# Side-chain swaps in a minibinder against molybdopterin synthase catalytic subunit

The target is molybdopterin synthase catalytic subunit: MGQVLFEIVDIPIVVEEVTNKVARREAGAITTFIGTVRELTKGRRTLYLEYEAYETMAVKQLMRIGEEISERWPDAKVAITHRVGRLEIMDIAVVIAVSSPHRKVAYEANEYAIERIKRIVPIWKKEFWEDGTMWIGDQLENTPYPAGKPKKEE

The starting minibinder is: SLMTDEEILEEAKKAFEEKKEEVAKAEPKDRGKIVLAFFKRMRELLGKAPEPSDYLIEEIYVLQMSLSALAN

Co-folded model of the target and the binder:
């Protein structure tokens, strides 16, 4: 079967499936970031979240992050899966797996990936709180882009 | 009917200004519904392009997050 390294899914993420995508004989380290739904946000209790995305563009931006990582850390391999749709407390929203020969690169590239996702991938969340109110925003939680599109960074 | 990217972006900006005024006048508890309606409208507008450009999608996403930030 072909292996998809960068994807948006509407089903639960299986963490091991993502880490297996980057497993290889040359890698002595795999780091995994697991983003989960928290019970408390901004002092309010969350009932559930819904993630939405412009999915085709989101996948393109995930692939761009993979290209950026390959340029900076040639020995790293990365896979990213983000879930959309309704998520309950403790459900997994995103998994980032990075492999490399040694652990330093695997940690650094994984941190780069999660920070880049928050800045450039068009995924947003709707958070429904128990008091009947809701919040809608990007993953940076209140950091709007400058007028027009996000600035390109190197 | 189908629209060009430029026509869609102009409609999106017009809707943004209208929703921005609605948010400013609304009680905090009602702002979420205004933002949700705007997001739904933006997806509808994108659906009127046969193949929306990356630029159009990015501009619409920025409008969505800008309105959300103003409502919070």
């Amino acid at each position: 079967m072909g292996q998809v390294l960068f994807e948006i899914v509407d089903i639960p993420i299986v963490v091991e499936e993502v880490t297996n995508k980057v497993a290889r004989r040359e890698a002595g380290a795999i780091t995994t970031f697991i983003g989960t739904v928290r019970e408390l946000t901004k002092g309010r209790r969350t009932l559930y979240l819904e993630y939405e995305a412009y999915e085709t563009m989101a996948v393109k931006q995930l692939m761009r992050i993979g290209e950026e990582i390959s340029e900076r850390w040639p020995d790293a391999k990365v896979a990213i899966t983000h879930r959309v749709g309704r998520l309950e407390i403790m459900d997994i929203a995103v998994v980032i797996a990075v492999s490399s020969p040694h652990r330093k690169v695997a940690y650094e590239a994984n941190e780069y990936a999660i920070e880049r996702i928050k800045r450039i991938v068009p995924i947003w969340k709707k958070e429904f709180w128990e008091d009947g109110t809701m919040w809608i925003g990007d993953q940076l939680e209140n950091t709007p882009y400058p007028a027009g599109k996000p600035k390109k960074e190197e | 009917s189908l629209m060009t990217d430029e026509e869609i972006l102009e409609e999106a900006k017009k809707a943004f200004e209208e929703k921005k005024e609605e948010v400013a006048k609304a009680e905090p508890k009602d702002r979420g519904k205004i933002v949700l309606a705007f997001f739904k409208r933006m997806r509808e507008l994108l659906g009127k392009a046969p193949e929306p450009s990356d630029y159009l999608i990015e501009e619409i996403y920025v409008l969505q997050m800008s309105l959300s930030a103003l409502a919070n």

All structures and outcomes described here are computed predictions, and none has been measured in an experiment.

## Step 1: alanine 69 to arginine and asparagine 72 to tyrosine

Given these two swaps, the model would expect improved binding. On the binder's third helix, Ala69 rests against the target's Pro144, whereas arginine reaches Glu141, forms a salt bridge with Asp138 and hydrogen bonds to the Thr143 backbone. At the binder's tip, Tyr72 trades asparagine's hydrogen bond to target Trp135 for one to the Met134 backbone, and lies against Trp135 and Ile136. Neither swap can be credited alone, and both enter the current lead.

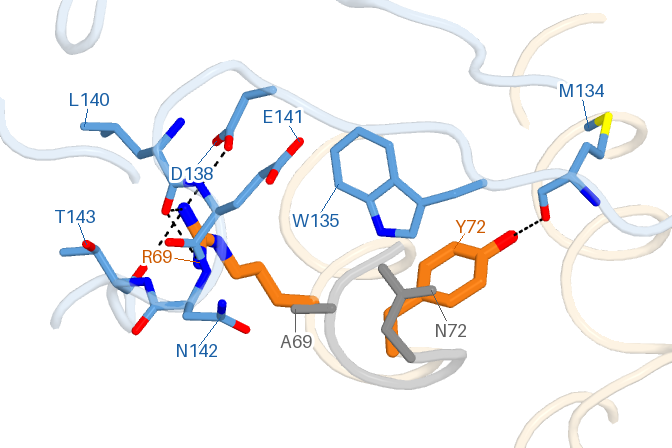
Alanine 69 to arginine and asparagine 72 to tyrosine, with old side chains gray, new ones orange, and target residues including Met134, Trp135 and Asp138 blue. Each close-up shows one of several predicted models, with close polar atoms joined by dashes; some don't hold up in repeat predictions, and the text doesn't count them.

## Step 2: tyrosine 72 to arginine

What happens to predicted binding with arginine here is that it stays put. Contact with the target's Trp135 survives, and a salt bridge to Glu141 may offset the loss of Met134 and Ile136. The lead keeps tyrosine.

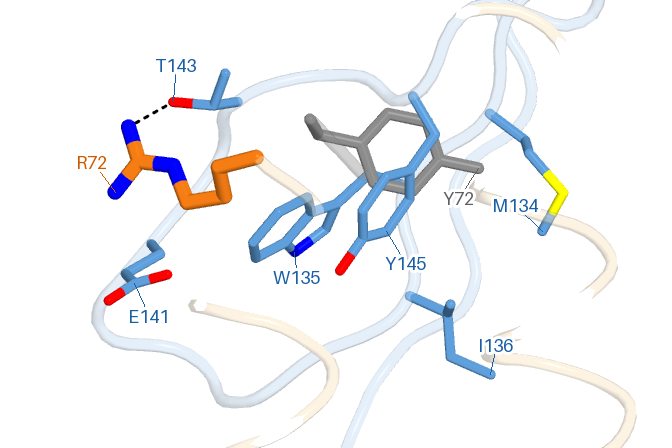
Tyrosine 72 to arginine, beside target Trp135 and Glu141.

## Step 3: tyrosine 72 to tryptophan

With tryptophan at the tip, the modelled association seems to hold, and the lead is unchanged. The larger ring covers the target's Trp135 and Ile136 without bonding to Met134, which suggests that this hydrogen bond is dispensable.

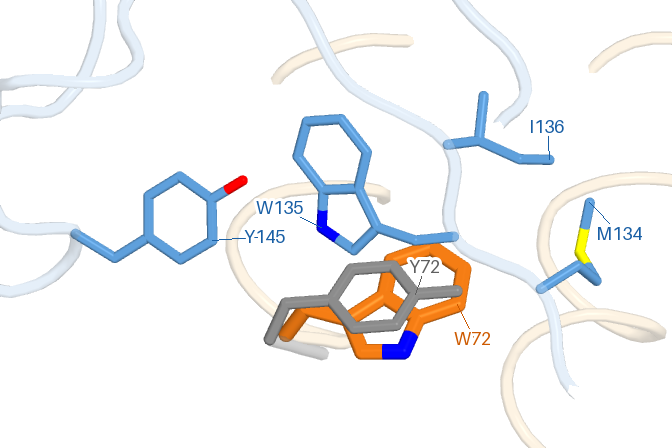
Tyrosine 72 to tryptophan, beside target Met134, Trp135 and Ile136.

## Step 4: arginine 69 to lysine and tyrosine 72 to glutamine

When this pair goes into the binder, predicted affinity falls. Lysine retains only the salt bridge to the target's Asp138, and glutamine only the contact with Trp135. Thinner contact at either position could be responsible, and neither swap is kept.

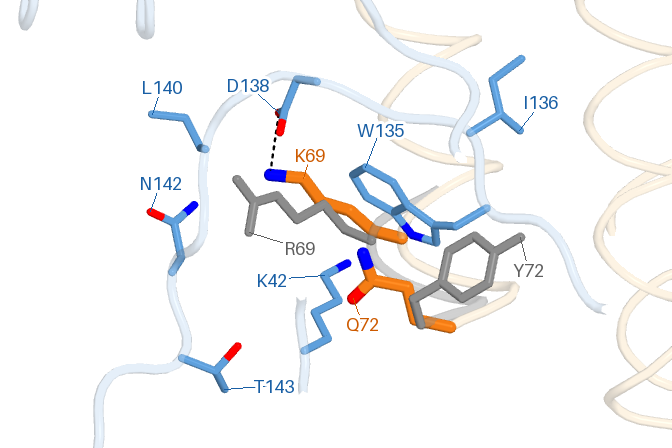
Arginine 69 to lysine and tyrosine 72 to glutamine, near target Trp135 and Asp138.

## Step 5: serine 68 to alanine

Given alanine at this third-helix position, the model would expect diminished binding, so serine stays. Removing the hydroxyl removes a hydrogen bond to the backbone of target Ile136, leaving a methyl group that only grazes Ile136 and Gly137. The binder's Leu36 and Arg43 gain contacts, however, so the cause is uncertain.

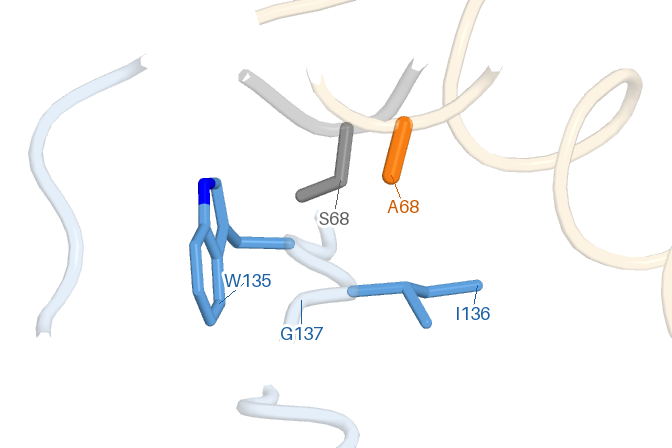
Serine 68 to alanine, beside target Trp135, Ile136 and Gly137.

## Step 6: arginine 69 to tyrosine

What tyrosine does to predicted binding is leave it about level. The ring gives up the salt bridge to the target's Asp138 and lies along Asn142, Thr143 and Pro144. Packing on this loop can apparently stand in for charge pairing. The lead retains arginine.

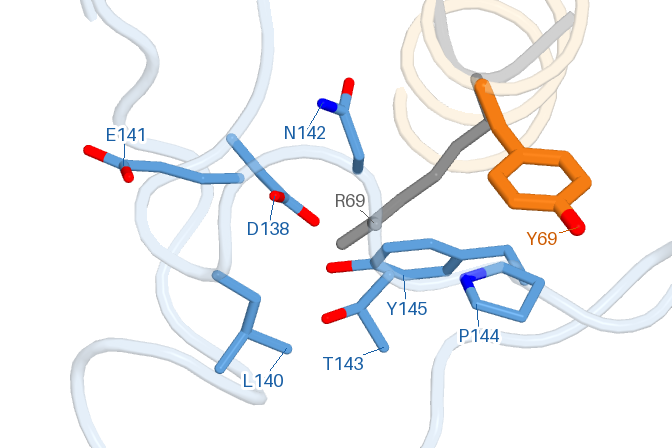
Arginine 69 to tyrosine, near target Asp138, Asn142, Thr143 and Pro144.

## Step 7: glutamate 58 to tryptophan

With this swap in the third helix, the modelled association seems to improve. Glutamate scarcely reaches the target's Met57 and Gln61, while tryptophan meets Met57, Ile120, Tyr145, Lys149 and Pro150. Its broad ring probably buries nonpolar surface that a short, charged side chain suits poorly. Trp58 joins the current lead.

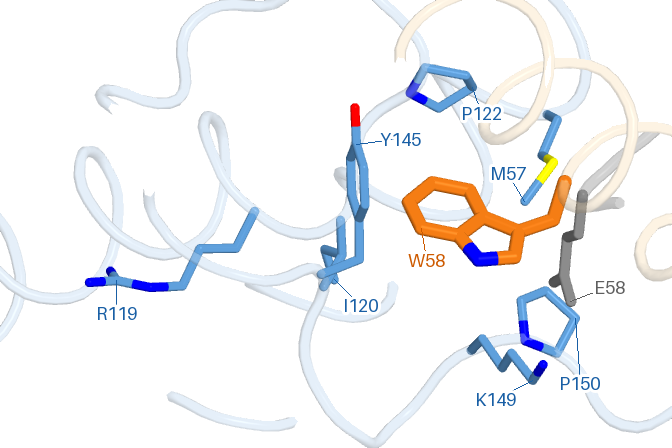
Glutamate 58 to tryptophan, among target Met57, Ile120, Tyr145, Lys149 and Pro150.

## Step 8: glutamate 59 to glutamine and methionine 65 to glutamine

When both glutamines go into the third helix, predicted affinity falls sharply, and the pair is set aside. Binder position 59 has no lasting target contact in either form. The binder's Met65 sits against target Trp124, Gly137, Asp138 and Tyr145, but glutamine keeps only Asp138, to which it hydrogen bonds. Position 65 is thus the likelier cause, although this step does not isolate it.

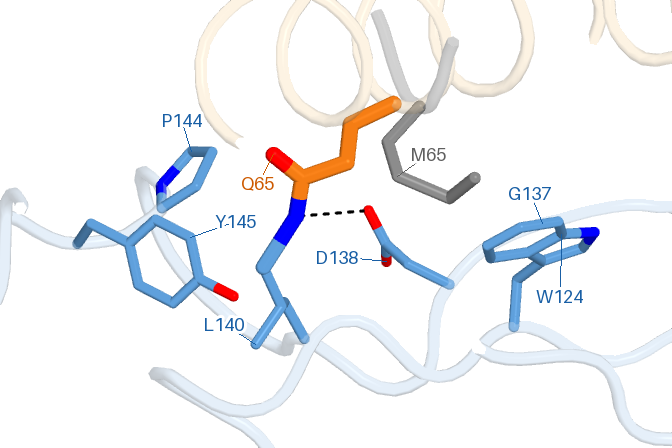
Methionine 65 to glutamine, near target Trp124, Asp138 and Tyr145.

## Step 9: methionine 65 to tryptophan

Given tryptophan here, the model would expect greatly diminished binding. The ring hydrogen bonds to the target's Asp138 and lies along Asn142 to Pro144, abandoning Trp124, Gly137 and Tyr145. The binder's Tyr61 and Arg69 also lose hydrogen bonds to the target backbone. A rigid, bulky ring seems unable to occupy methionine's space, and the swap is dropped.

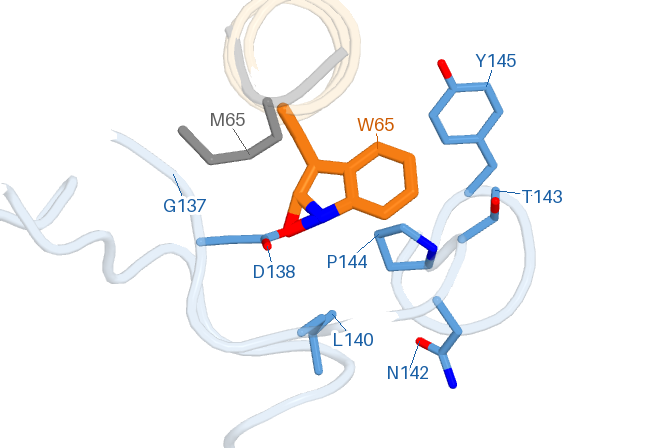
Methionine 65 to tryptophan, near target Asp138, Asn142 and Pro144.

## Step 10: methionine 65 to lysine

What happens to predicted binding with lysine is that it goes down. Lysine touches only the target's Asp138, with no salt bridge despite their opposite charges. All three replacements lose target Trp124, Gly137 and Tyr145, suggesting that methionine's flexible, nonpolar fit is what matters. The lead keeps Met65.

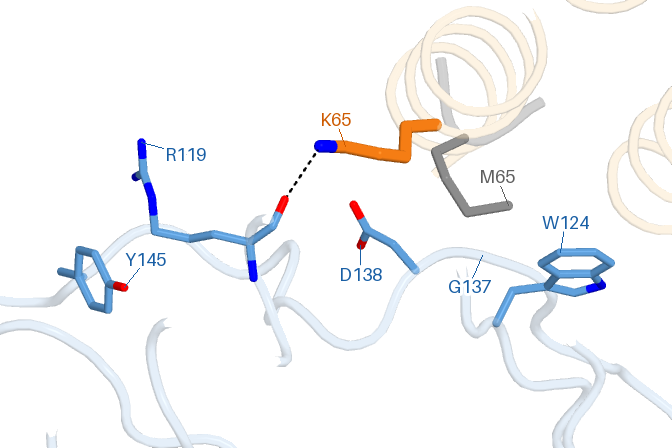
Methionine 65 to lysine, near target Trp124, Gly137 and Asp138.

## Step 11: glutamine 64 to methionine and tyrosine 72 to tryptophan

With these swaps, the modelled association seems to deteriorate markedly, and neither is kept. On the binder's third helix, Met64 contacts the target's Tyr54 and Trp124 but lacks glutamine's hydrogen bond to Tyr54. Binder Trp72 preserves tyrosine's contacts. Since tryptophan alone is neutral in step 3, suspicion falls on position 64.

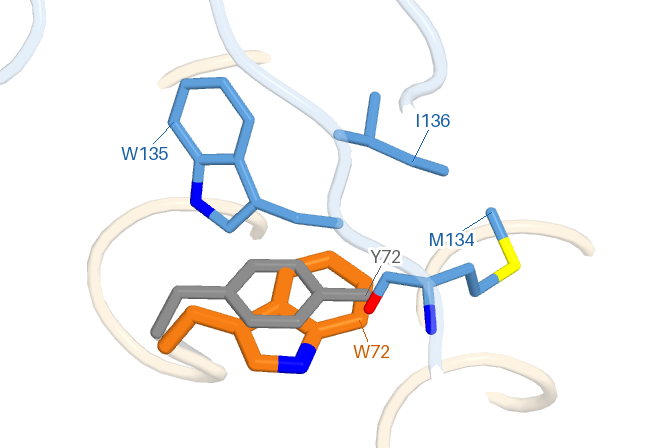
Tyrosine 72 to tryptophan, against target Met134, Trp135 and Ile136.

## Step 12: tyrosine 61 to leucine

When leucine goes into the middle of the third helix, predicted affinity falls. It still meets the target's Tyr54, Pro122 and Trp124, and adds Tyr145, but cannot hydrogen bond to the Ile123 backbone. Binder Asp54, Tyr55 and Trp58 also shed contacts. Tyrosine may seat the helix better, and it stays.

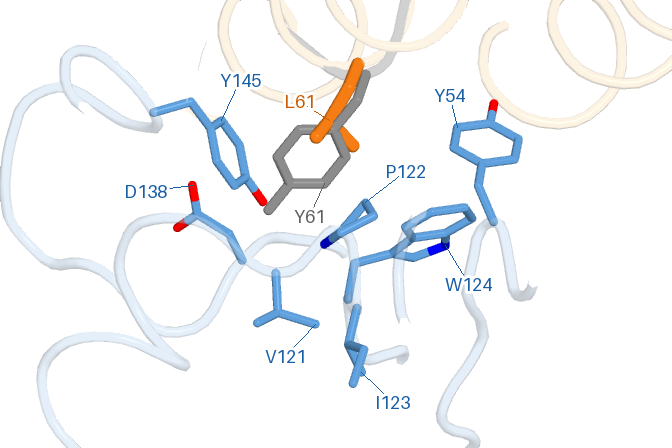
Tyrosine 61 to leucine, among target Tyr54, Pro122, Ile123 and Trp124.

## Step 13: tyrosine 55 to glutamine and tyrosine 72 to tryptophan

Given this pair, the model would expect essentially unaltered binding. Early in the third helix, binder position 55 exchanges the target's Lys151 and Lys152 for Lys149, while binder Trp72 covers target Met134 to Ile136. Both positions appear tolerant, and the lead stands.

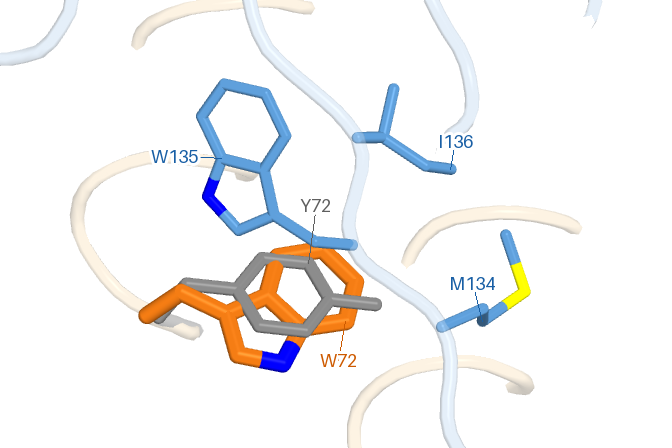
Tyrosine 72 to tryptophan, alongside target Met134, Trp135 and Ile136.

## Step 14: glutamate 59 to glycine

What glycine does to predicted binding is very little, and it is not adopted. Neither residue engages the target steadily. The hydrogen bond from binder Tyr61 to target Ile123 disappears without evident cost, so that bond alone probably does not explain tyrosine's value.

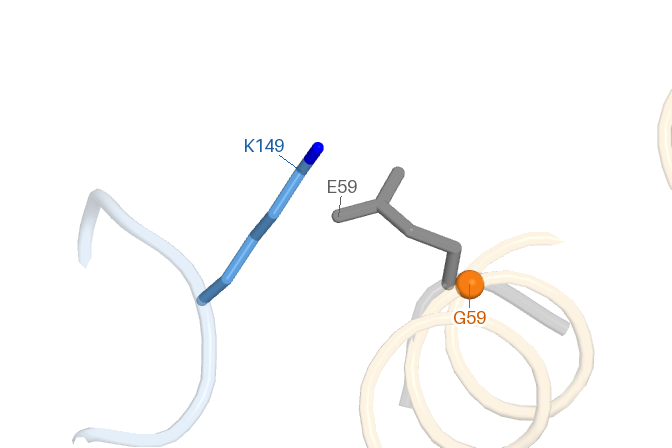
Glutamate 59 to glycine, with target Lys149.

## Step 15: glutamine 64 to leucine

With leucine here, the modelled association seems to deteriorate severely. Like methionine, leucine touches the target's Tyr54 but loses the hydrogen bond to it. Together the variants suggest that this tyrosine's hydroxyl needs a polar partner, and the lead keeps Gln64.

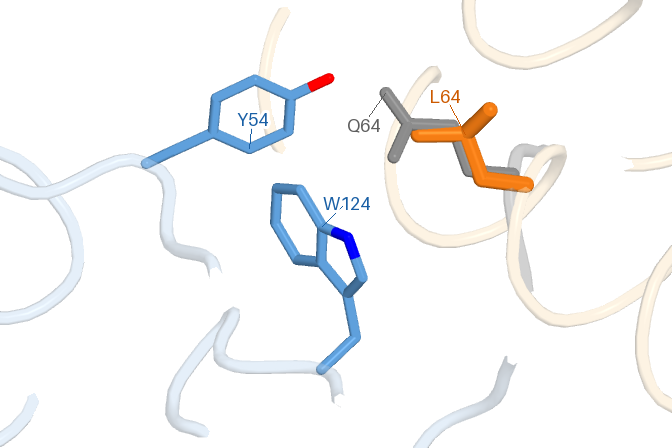
Glutamine 64 to leucine, beside target Tyr54 and Trp124.

## Step 16: serine 53 to arginine

When arginine goes into the loop before the third helix, predicted affinity holds. Serine only brushes the target's Glu154, whereas arginine lies against it and hydrogen bonds to the Lys152 backbone. Contacts with this possibly mobile chain end may be worth little, and serine remains.

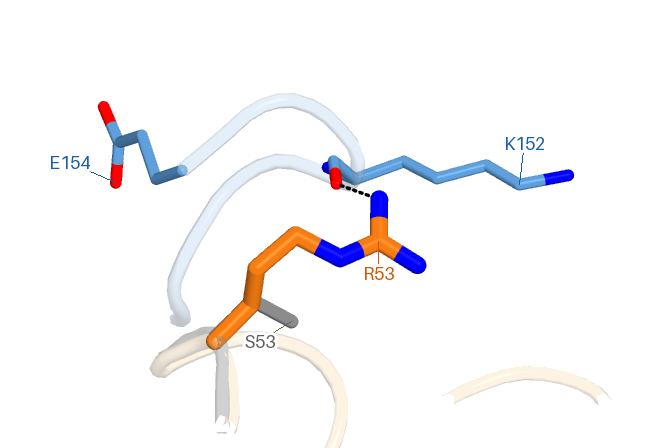
Serine 53 to arginine, beside target Lys152 and Glu154.

## Step 17: tyrosine 61 to glutamine

Given glutamine here, the model would expect much weaker binding. The target's Tyr54 and Pro122 stay in contact, but Trp124 and the bond to Ile123 are lost. Leucine keeps Trp124 and costs less, which points to the importance of nonpolar contact with that ring. The lead retains Tyr61.

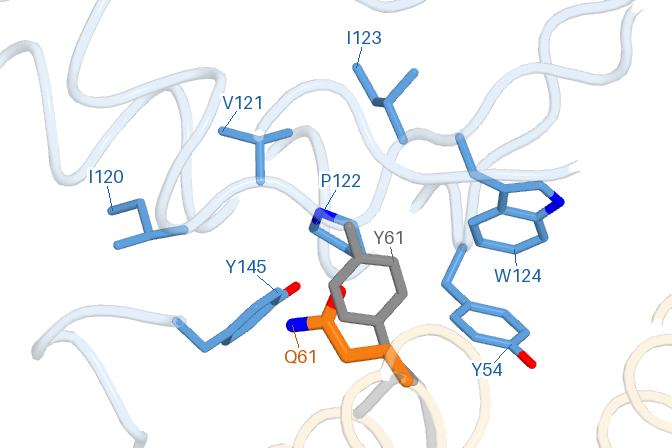
Tyrosine 61 to glutamine, among target Tyr54, Pro122 and Trp124.

## Step 18: serine 68 to alanine

What happens to predicted binding with alanine in the current lead is that it goes up, and the swap is kept. As in step 5, the hydrogen bond to target Ile136 gives way to faint contact with Ile136 and Gly137, yet the outcome is opposite. The binder now carries Trp58, but the contacts do not explain the reversal.

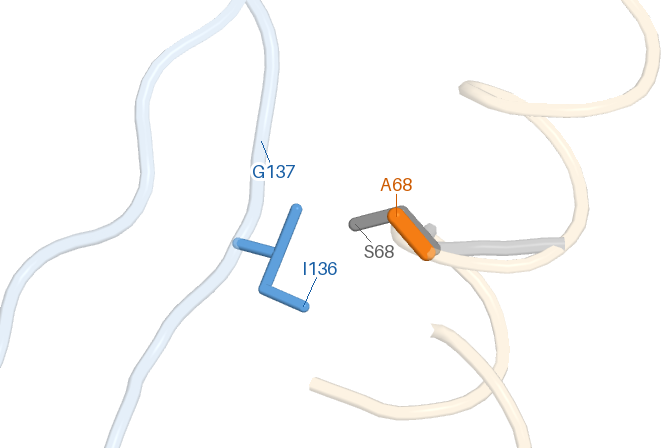
Serine 68 to alanine, beside target Ile136 and Gly137.

## The resulting design and what the target favors

The best design overall carries Trp58, Ala68, Arg69 and Tyr72. It is predicted to bind far better than the start, through a confidently modelled interface.

Its sequence is: SLMTDEEILEEAKKAFEEKKEEVAKAEPKDRGKIVLAFFKRMRELLGKAPEPSDYLIWEIYVLQMSLARLAY

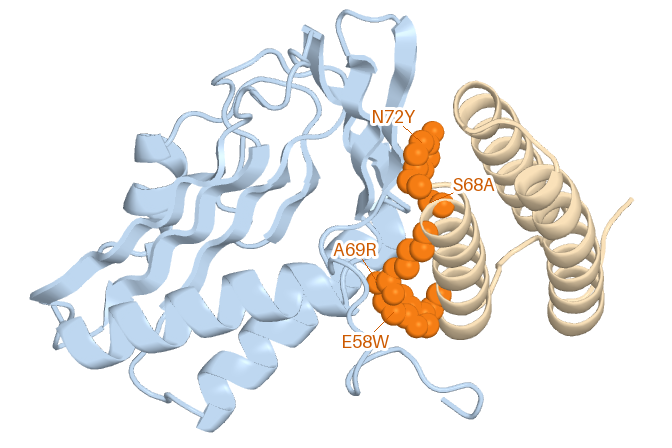
The whole final complex, with the target pale blue, the binder pale orange, and side chains that differ from the start as orange spheres.

The predictions favor an interface carried by binder positions 58, 61, 64 and 65. They prefer a large aromatic at 58 against target Met57, Ile120 and Pro150, tyrosine at 61 against target Pro122 and Trp124, a hydrogen-bonding glutamine at 64 for target Tyr54, and a flexible, nonpolar methionine at 65 beside target Trp124. There is more latitude toward the binder's end, where arginine or tyrosine serves at 69, and tyrosine, tryptophan or arginine at 72. Positions 53, 55 and 59 appear indifferent to the swaps tried, while the preference at 68 seems to depend on context.

The predictions argue against nonpolar replacements at 64, polar, charged or bulky ones at 65, loss of the ring at 61, and the pairing of lysine at 69 with glutamine at 72.